Substitutions in a minibinder against the endoribonuclease YbeY

This site on YbeY from Gammaproteobacteria poses a problem of mixed chemistry. Acidic and basic side chains lie close to aromatic and aliphatic ones, so a binder must cover nonpolar surface without leaving buried charges unpaired. Every structure and effect described here is a computed prediction, and none rests on a binding measurement.

Target sequence: MLDLQIESASTSIPAKTDIERFIVAALAAVDHPSDTELTIRIVDKTESAQLNKQYRQKDKATNVLSFPSTIPKEMNIQFLGDLVICAPILEAEAVEQGKTLSAHWAHICVHGCLHLLGYDHTEDNEAEIMEAIETRVLVAMGFSPPYTPA

Starting sequence of the 65-residue binder: MSPYADIKFRKLLKFYRKRVKRLKSKDLSEEERKITLWQAKVFAKMLAEIILGEEDEKAKIEESQ

Folding the sequences together gives this model.
């Protein structure tokens, strides 16, 4: 279940139902319950940069920040955590990469969801696993593979 | 309070209020009531930690495409 918080002036944010479809697809790809909750907060560059500076010591906006849930597992609360997505950065990236905006939103939502699930790409082996999942999910939804130019 | 601490506080408060509302229901079994009360107490503790500035949070590494 998606808790969507829109705090951006952007007029090209996908419908909540589209974002939910992206998240459900990512959860299904790794056999995670589809009724799992998460929060997606969509922001502009100022808030993204503030959070990135505070939590990662990087004085710049970024496309997505993930904040995994700190709720103890034994409580059996199906809550993954929070994603903070910077809409204007996604818009600029889609143009730069020659992707449709919907394809790029799908990729970033899937990518952020996998991070909340504990996937990472700091090592080559981890990156191959995570990117393979992302590609499979996006292709199954009818998008082009995300790591090649559109 | 940081923007993320505020976001987290509001989410935890929603989870807490849901458990308090459930505890007012007459449809709970004895076991369900015990679990719901325990969950409410954990959320209350987490909320208090945020108010007192005692919580520790780290964002995951962001990804750029």
């Amino acid at each position: 279940m998606l808790d969507l918080q829109i705090e951006s002036a952007s007029t090209s944010i996908p419908a909540k139902t589209d974002i939910e479809r992206f998240i459900v697809a990512a959860l299904a790809a790794v056999d995670h319950p589809s009724d799992t909750e998460l929060t997606i907060r969509i922001v502009d560059k100022t808030e993204s940069a503030q959070l990135n500076k505070q939590y990662r010591q990087k004085d710049k906006a970024t496309n997505v920040l993930s904040f995994p849930s700190t709720i103890p597992k034994e409580m059996n609360i199906q809550f993954l955590g929070d994603l903070v997505i910077c809409a204007p950065i996604l818009e600029a990236e889609a143009v730069e990469q020659g992707k449709t905006l919907s394809a790029h939103w799908a990729h970033i939502c899937v990518h952020g969801c996998l991070h909340l699930l504990g996937y990472d790409h700091t090592e080559d082996n981890e990156a191959e696993i995570m990117e393979a999942i992302e590609t499979r999910v996006l292709v199954a939804m009818g998008f082009s593979p995300p790591y090649t130019p559109a | 309070m940081s923007p993320y601490a505020d976001i987290k506080f509001r989410k935890l408060l929603k989870f807490y209020r849901k458990r308090v509302k459930r505890l007012k229901s007459k449809d709970l079994s004895e076991e369900e009531r015990k679990i719901t009360l325990w969950q409410a107490k954990v959320f209350a503790k987490m909320l208090a930690e945020i108010i007192l500035g005692e919580e520790d949070e780290k964002a995951k590494i962001e990804e750029s495409q």

Each step modifies the baseline, the best design up to that point. Substitutions always refer to the binder, whose main contacts come from its first two helices and its C-terminal tail.

Step 1 is F15M/M46L. F15 in the first helix and M46 in the second both rest on target I71, and F15 also meets F79. If the pair is introduced, binding is predicted to weaken. The model cannot place this variant reliably, so neither substitution can be singled out.

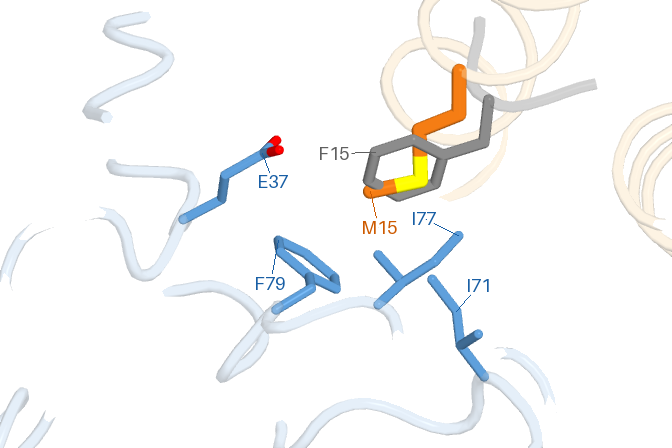
F15M near target I71 and F79, with the old side chain in gray, the new one in orange and target residues in blue. Here and below, any dashes link polar atoms that lie close in one sampled model; the text counts only contacts that most of the models share.

Step 2 is Y4W/F43Y/K60N/E63P. Y4 lies against target Y55 and F67 and hydrogen bonds to D82, while F43 covers target I71, M75 and I77. Tail residues 60 and 63 make backbone hydrogen bonds to the target. The set appears to impair predicted binding. No dependable complex emerges, although proline necessarily removes a backbone hydrogen-bond donor.

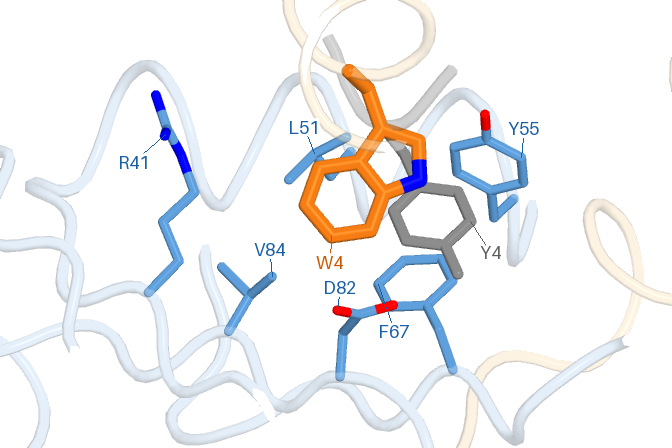
Y4W among target Y55, F67 and D82.

Step 3 is K60D/Q65L, both in the tail. K60 bonds through its backbone to target R56 and S66, and Q65 only grazes the target. In the calculations, the pair appears neutral. D60 keeps backbone bonds to S66, and L65 settles against target H107, I108 and H111. Tolerance of a charge reversal suggests that position 60 works mainly through its backbone.

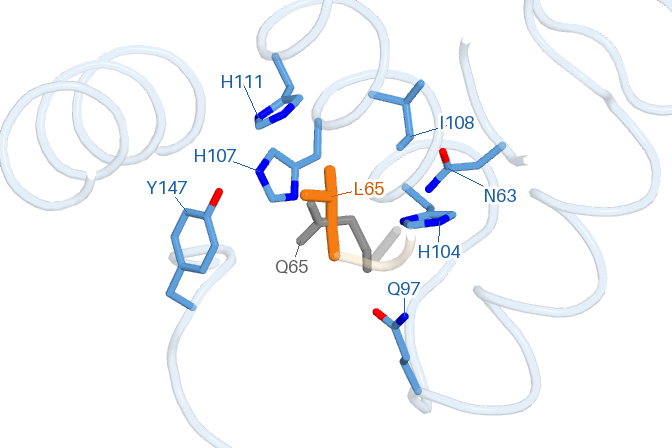
Q65L beside target H107, I108 and H111.

Step 4 is A5I/M46L/E57R/E62K. A5 and E57 skim target Y55, M46 contacts target I71, and E62 lies on target T62. For this variant, predicted affinity declines. Its placement is too uncertain to reveal a cause.

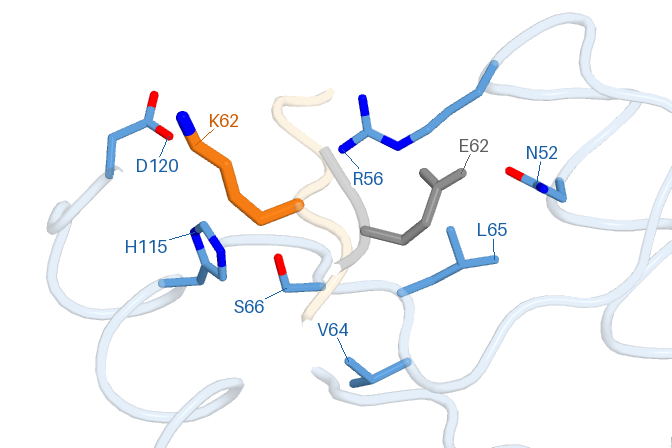
E62K near target R56, S66 and D120, with the variant overlaid on the earlier design's pose.

Step 5 is Y4A/E62M, replacing the tyrosine at target Y55, F67 and D82 and the glutamate at target T62. Were the binder to take on both, the expected result would be weaker binding. No trustworthy pose is found. Alanine may be too short to cover the aromatic patch, but its effect is not isolated.

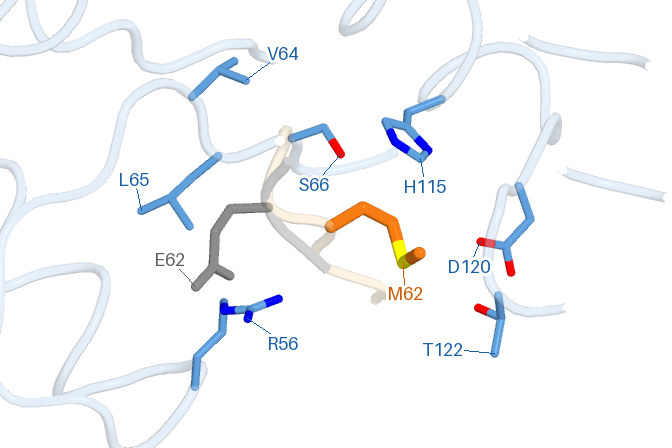
E62M near target R56, S66 and H115.

Step 6 is K8N/M46Y/E62D/Q65F. K8 hydrogen bonds to target T70, M46 and E62 touch target I71 and T62 respectively, and Q65 is peripheral. There is reason to expect that the set makes binding weaker. The binding geometry is unresolved, leaving the loss unexplained.

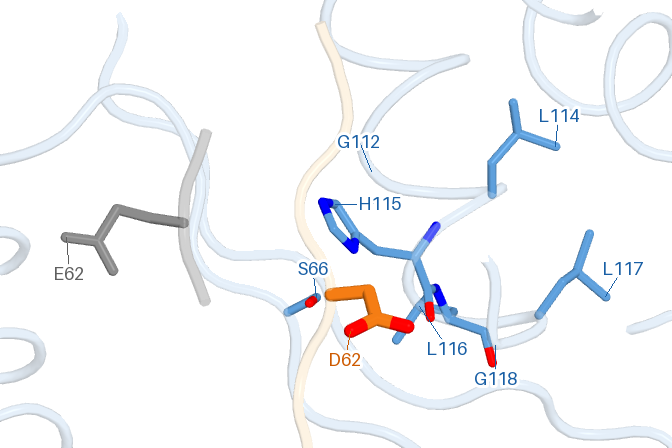
E62D near target S66 and H115, with the variant superimposed on the earlier design's pose.

Step 7 is Y4L/F15G/K60N/Q65H. It replaces the rings lying on target Y55/F67 and I71/F79, along with the backbone-bonded K60 and the loosely held Q65. If these are introduced, modelled binding weakens. Again no reliable pose results. Glycine could both remove packing and destabilize the first helix.

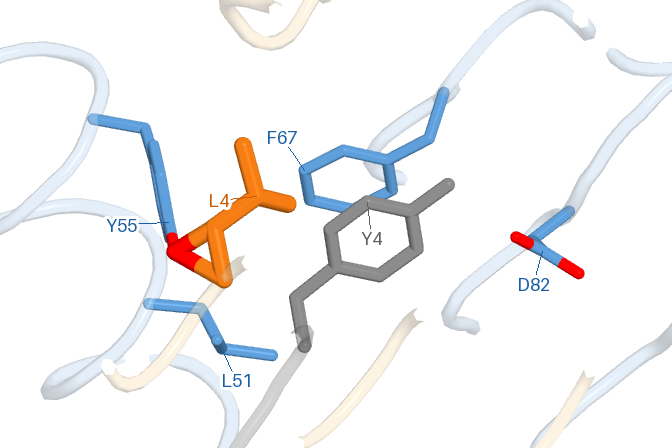
Y4L beside target L51, Y55 and F67.

Step 8 is K60R alone, at the tail residue contacting target R56, S66 and P68. It appears to have essentially no effect on predicted binding. R60 retains backbone bonds to S66, as D60 does, which again suggests that the side chain matters little. The starting design remains the baseline.

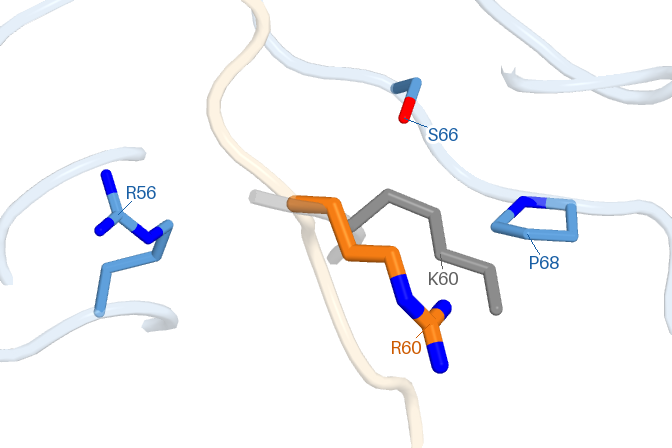
K60R beside target R56, S66 and P68.

Step 9 is L12Y/V42G/F43L/M46L. L12 and M46 touch target I71, V42 meets P72 and M75, and F43 spans I71, M75 and I77. In the calculations, the set appears to boost binding, and it becomes the baseline. Y12 hydrogen bonds to target T70 while covering I71 and F79. G42 has little contact, L43 rests on I77 and L46 stays on I71. Binder R19 also reaches target I77. More bulk on the first helix and less on the second may fit this target loop better, though no single substitution can be credited.

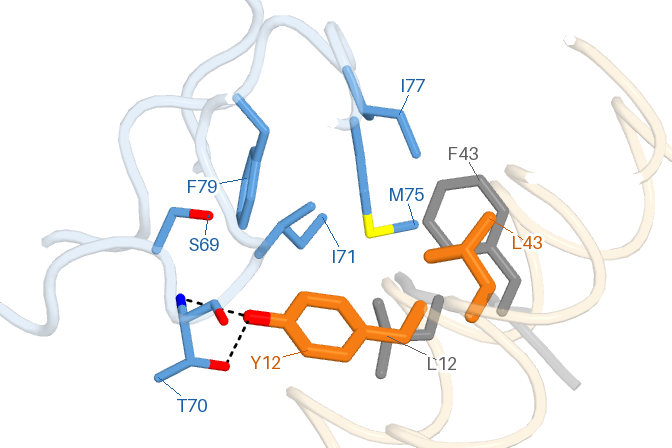
L12Y and F43L around target T70, I71, I77 and F79.

Step 10 is Y4M/F15M. Y4 still occupies the target's Y55/F67/D82 patch, and F15 now contacts target E37, I71, I77 and F79. For this variant, predicted affinity improves, and both substitutions are carried forward. M4 gives up the D82 hydrogen bond but packs against L51, Y55 and F67, while M15 keeps its predecessor's partners. Binder D6 gains a salt bridge to target R41, as binder K11 loses one to target D3. Flexible methionines may adapt better than rings here. F15M and M46L, unfavorable together in step 1, are now both in the baseline, so context evidently matters.

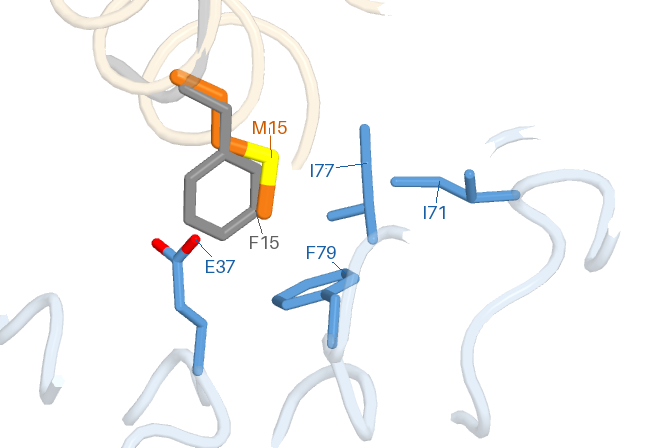
F15M among target E37, I71, I77 and F79, with the old binder overlaid on the new pose.

Step 11 is K11A. This first-helix lysine lies against target D3, E37 and F79 and forms a salt bridge with E37. Were the binder to take on K11A, the predicted result would be a large improvement in binding, so it joins the baseline. A11 hardly contacts the target. However, binder K14 gains a hydrogen bond to the backbone of target L2, despite nearing the like charge of K16, and binder L46 reaches target M75. Binder M15 leaves target I71. The lysine may have crowded the helix against the target's sheet, or cost more to desolvate than its salt bridge repaid.

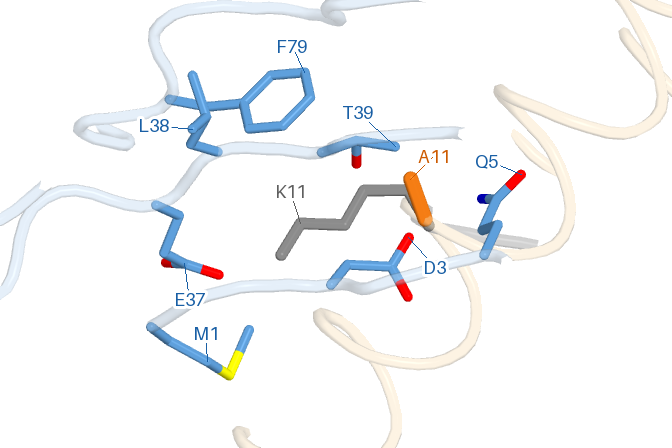
K11A facing target D3, Q5, E37 and F79.

Step 12 is E55N, at a third-helix position with no persistent target contact. There is reason to expect that it makes binding neither stronger nor weaker. N55 is equally detached, which probably explains the result, and it is not adopted.

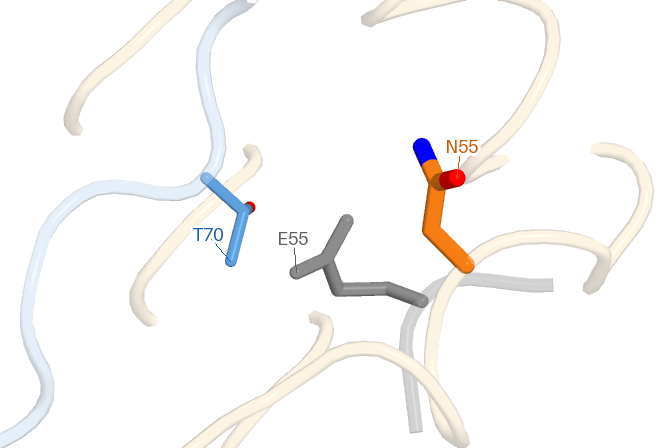
E55N with target T70.

Step 13 is R19W/L43Y/A59W/S64N. R19 forms a salt bridge with target E37, L43 covers M75 and I77, A59 rests on Y55, and S64 brushes H115. The set appears to impair predicted binding severely. Y43 and N64 hydrogen bond to target E37 and H115 respectively, but neither tryptophan finds much contact. The R19 salt bridge disappears, as does that between binder D6 and target R41. The new hydrogen bonds may be poor compensation for these ion pairs.

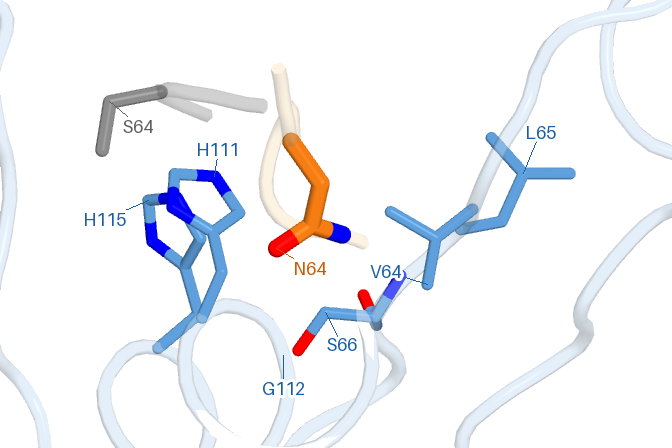
S64N near target V64 and H115, with the old binder overlaid on the new pose.

Step 14 is E62R. In this baseline, E62 pairs its backbone with that of target S66 and contacts P68. In the calculations, the substitution appears neutral, and it is not kept. R62 preserves those contacts and adds a salt bridge to target D120 and a hydrogen bond to the Y119 backbone. Such bonds may be worth little on a mobile tail.

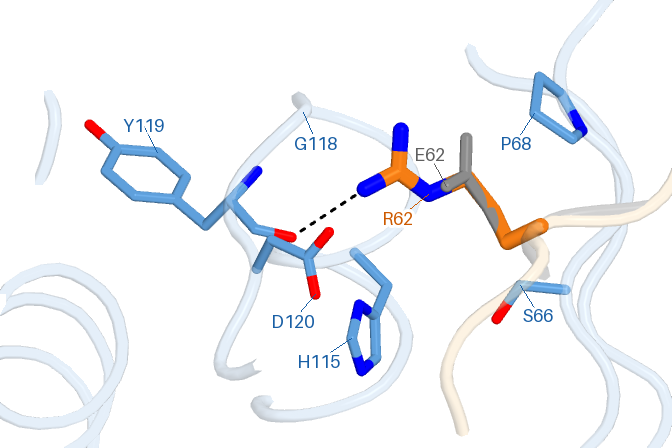
E62R near target S66, Y119 and D120.

Step 15 is I7Q/R19Y/G42W/E55F. I7 lies on target R41 and D82, with a backbone bond to Q5, and R19 pairs with target E37. G42 just reaches target M75, and E55 is free. For this variant, predicted affinity declines sharply. The binder shifts, with Q7 bonding to target D82, Y19 lying on I77, W42 on P72 and M75, and F55 still free. The added bulk at position 42 may displace the binder. As in step 13, the salt bridges from binder D6 and R19 are lost.

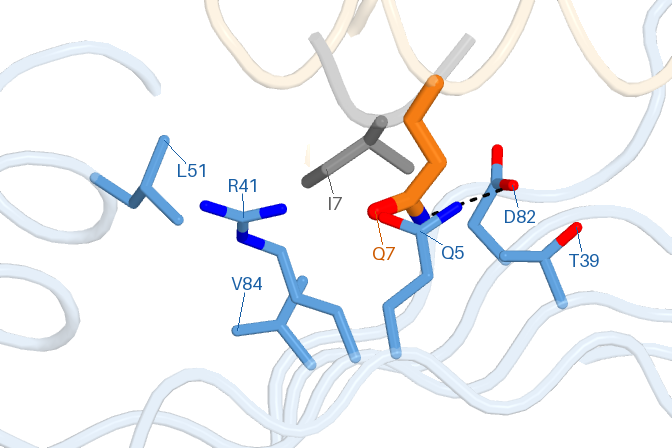
I7Q among target Q5, R41 and D82.

Step 16 is K8H/K14T/L43I/E55V. K8 and K14 form salt bridges with target D82 and D3 respectively, and K14 also bonds to the L2 backbone. L43 covers target M75 and I77, and E55 is free. Were the binder to take on this set, the expected result would be a loss of binding strength. H8 and T14 replace the salt bridges with hydrogen bonds, I43 keeps only I77, and V55 touches nothing consistently. Poorer charge complementarity is a plausible cause.

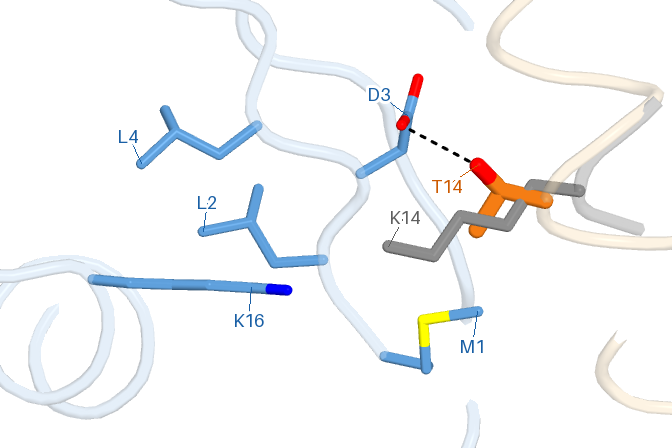
K14T beside target M1, L2 and D3.

Step 17 is W38K/Q65I. W38, in the second helix, lies on target E74 and M75, while Q65 grazes the target near H111. There is reason to expect that the pair leaves binding about the same, and the baseline stands. K38 only brushes E74, and I65 packs against target H107 and Y147. Either both positions are minor or their effects cancel.

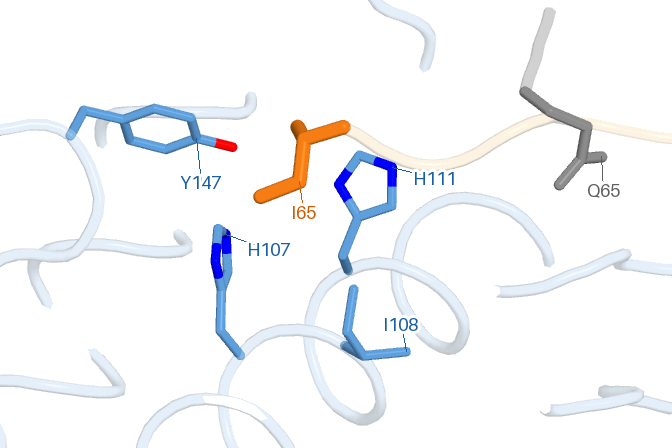
Q65I near target H107 and Y147, with the old binder overlaid on the new pose.

Step 18 is R10Y/Y12F. R10 lies on target Q5 and forms a salt bridge with E7, although it is close to the like charge of R41. Y12 rests on target I71. If the pair is introduced, binding is predicted to weaken greatly. Y10 scarcely reaches Q5, F12 covers I71 and F79, and binder K14 loses its bond to target L2. Because Y12 makes no steady hydrogen bond to the target in this baseline, the lost salt bridge is the likelier cause, though it is not isolated.

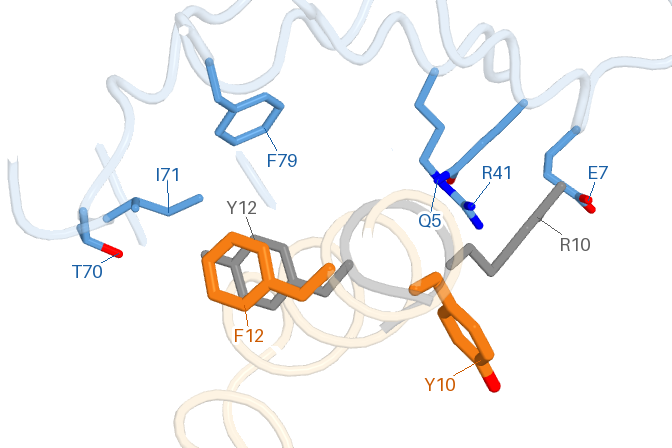
R10Y and Y12F with target Q5, E7, R41, I71 and F79.

The best design is that of step 11, which carries Y4M/K11A/L12Y/F15M/V42G/F43L/M46L. It has a confidently modelled interface and is predicted to bind far better than the starting design.

Final sequence: MSPMADIKFRAYLKMYRKRVKRLKSKDLSEEERKITLWQAKGLAKLLAEIILGEEDEKAKIEESQ

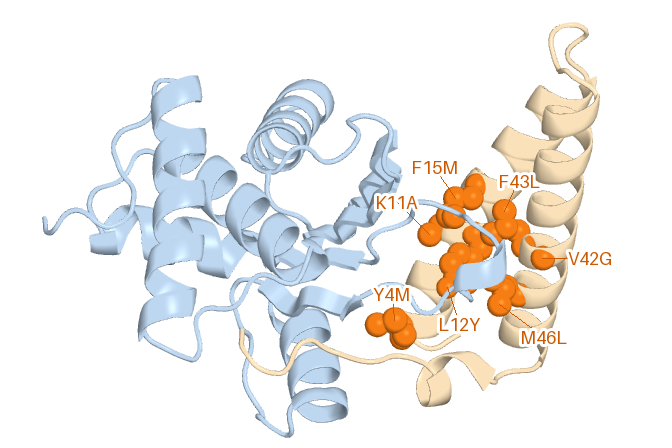
The final complex, with the target in pale blue, the binder in pale orange and side chains that differ from the start as orange spheres.

The predictions favor a first helix that matches the target's charges: binder D6 opposite R41, and binder K8, R10, K14 and R19 opposite D82, E7, D3 and E37 respectively. Position 11 is best kept small, the clearest gain from a single substitution. The favored packing places binder M4 on target Y55 and F67, binder I7 on target R41 and D82, and binder M15 on target F79. Binder Y12, L43 and L46 cover the target's I71/M75/I77 surface, alongside a glycine at binder position 42.

The tail appears to need backbone pairing with target S66 more than any particular side chain, and extra contacts at its end bring no evident gain. The predictions disfavor sets that trade the first helix's salt bridges for aromatic or neutral residues, or that add bulk at binder positions 42 and 43, although these changes are only tested in combination.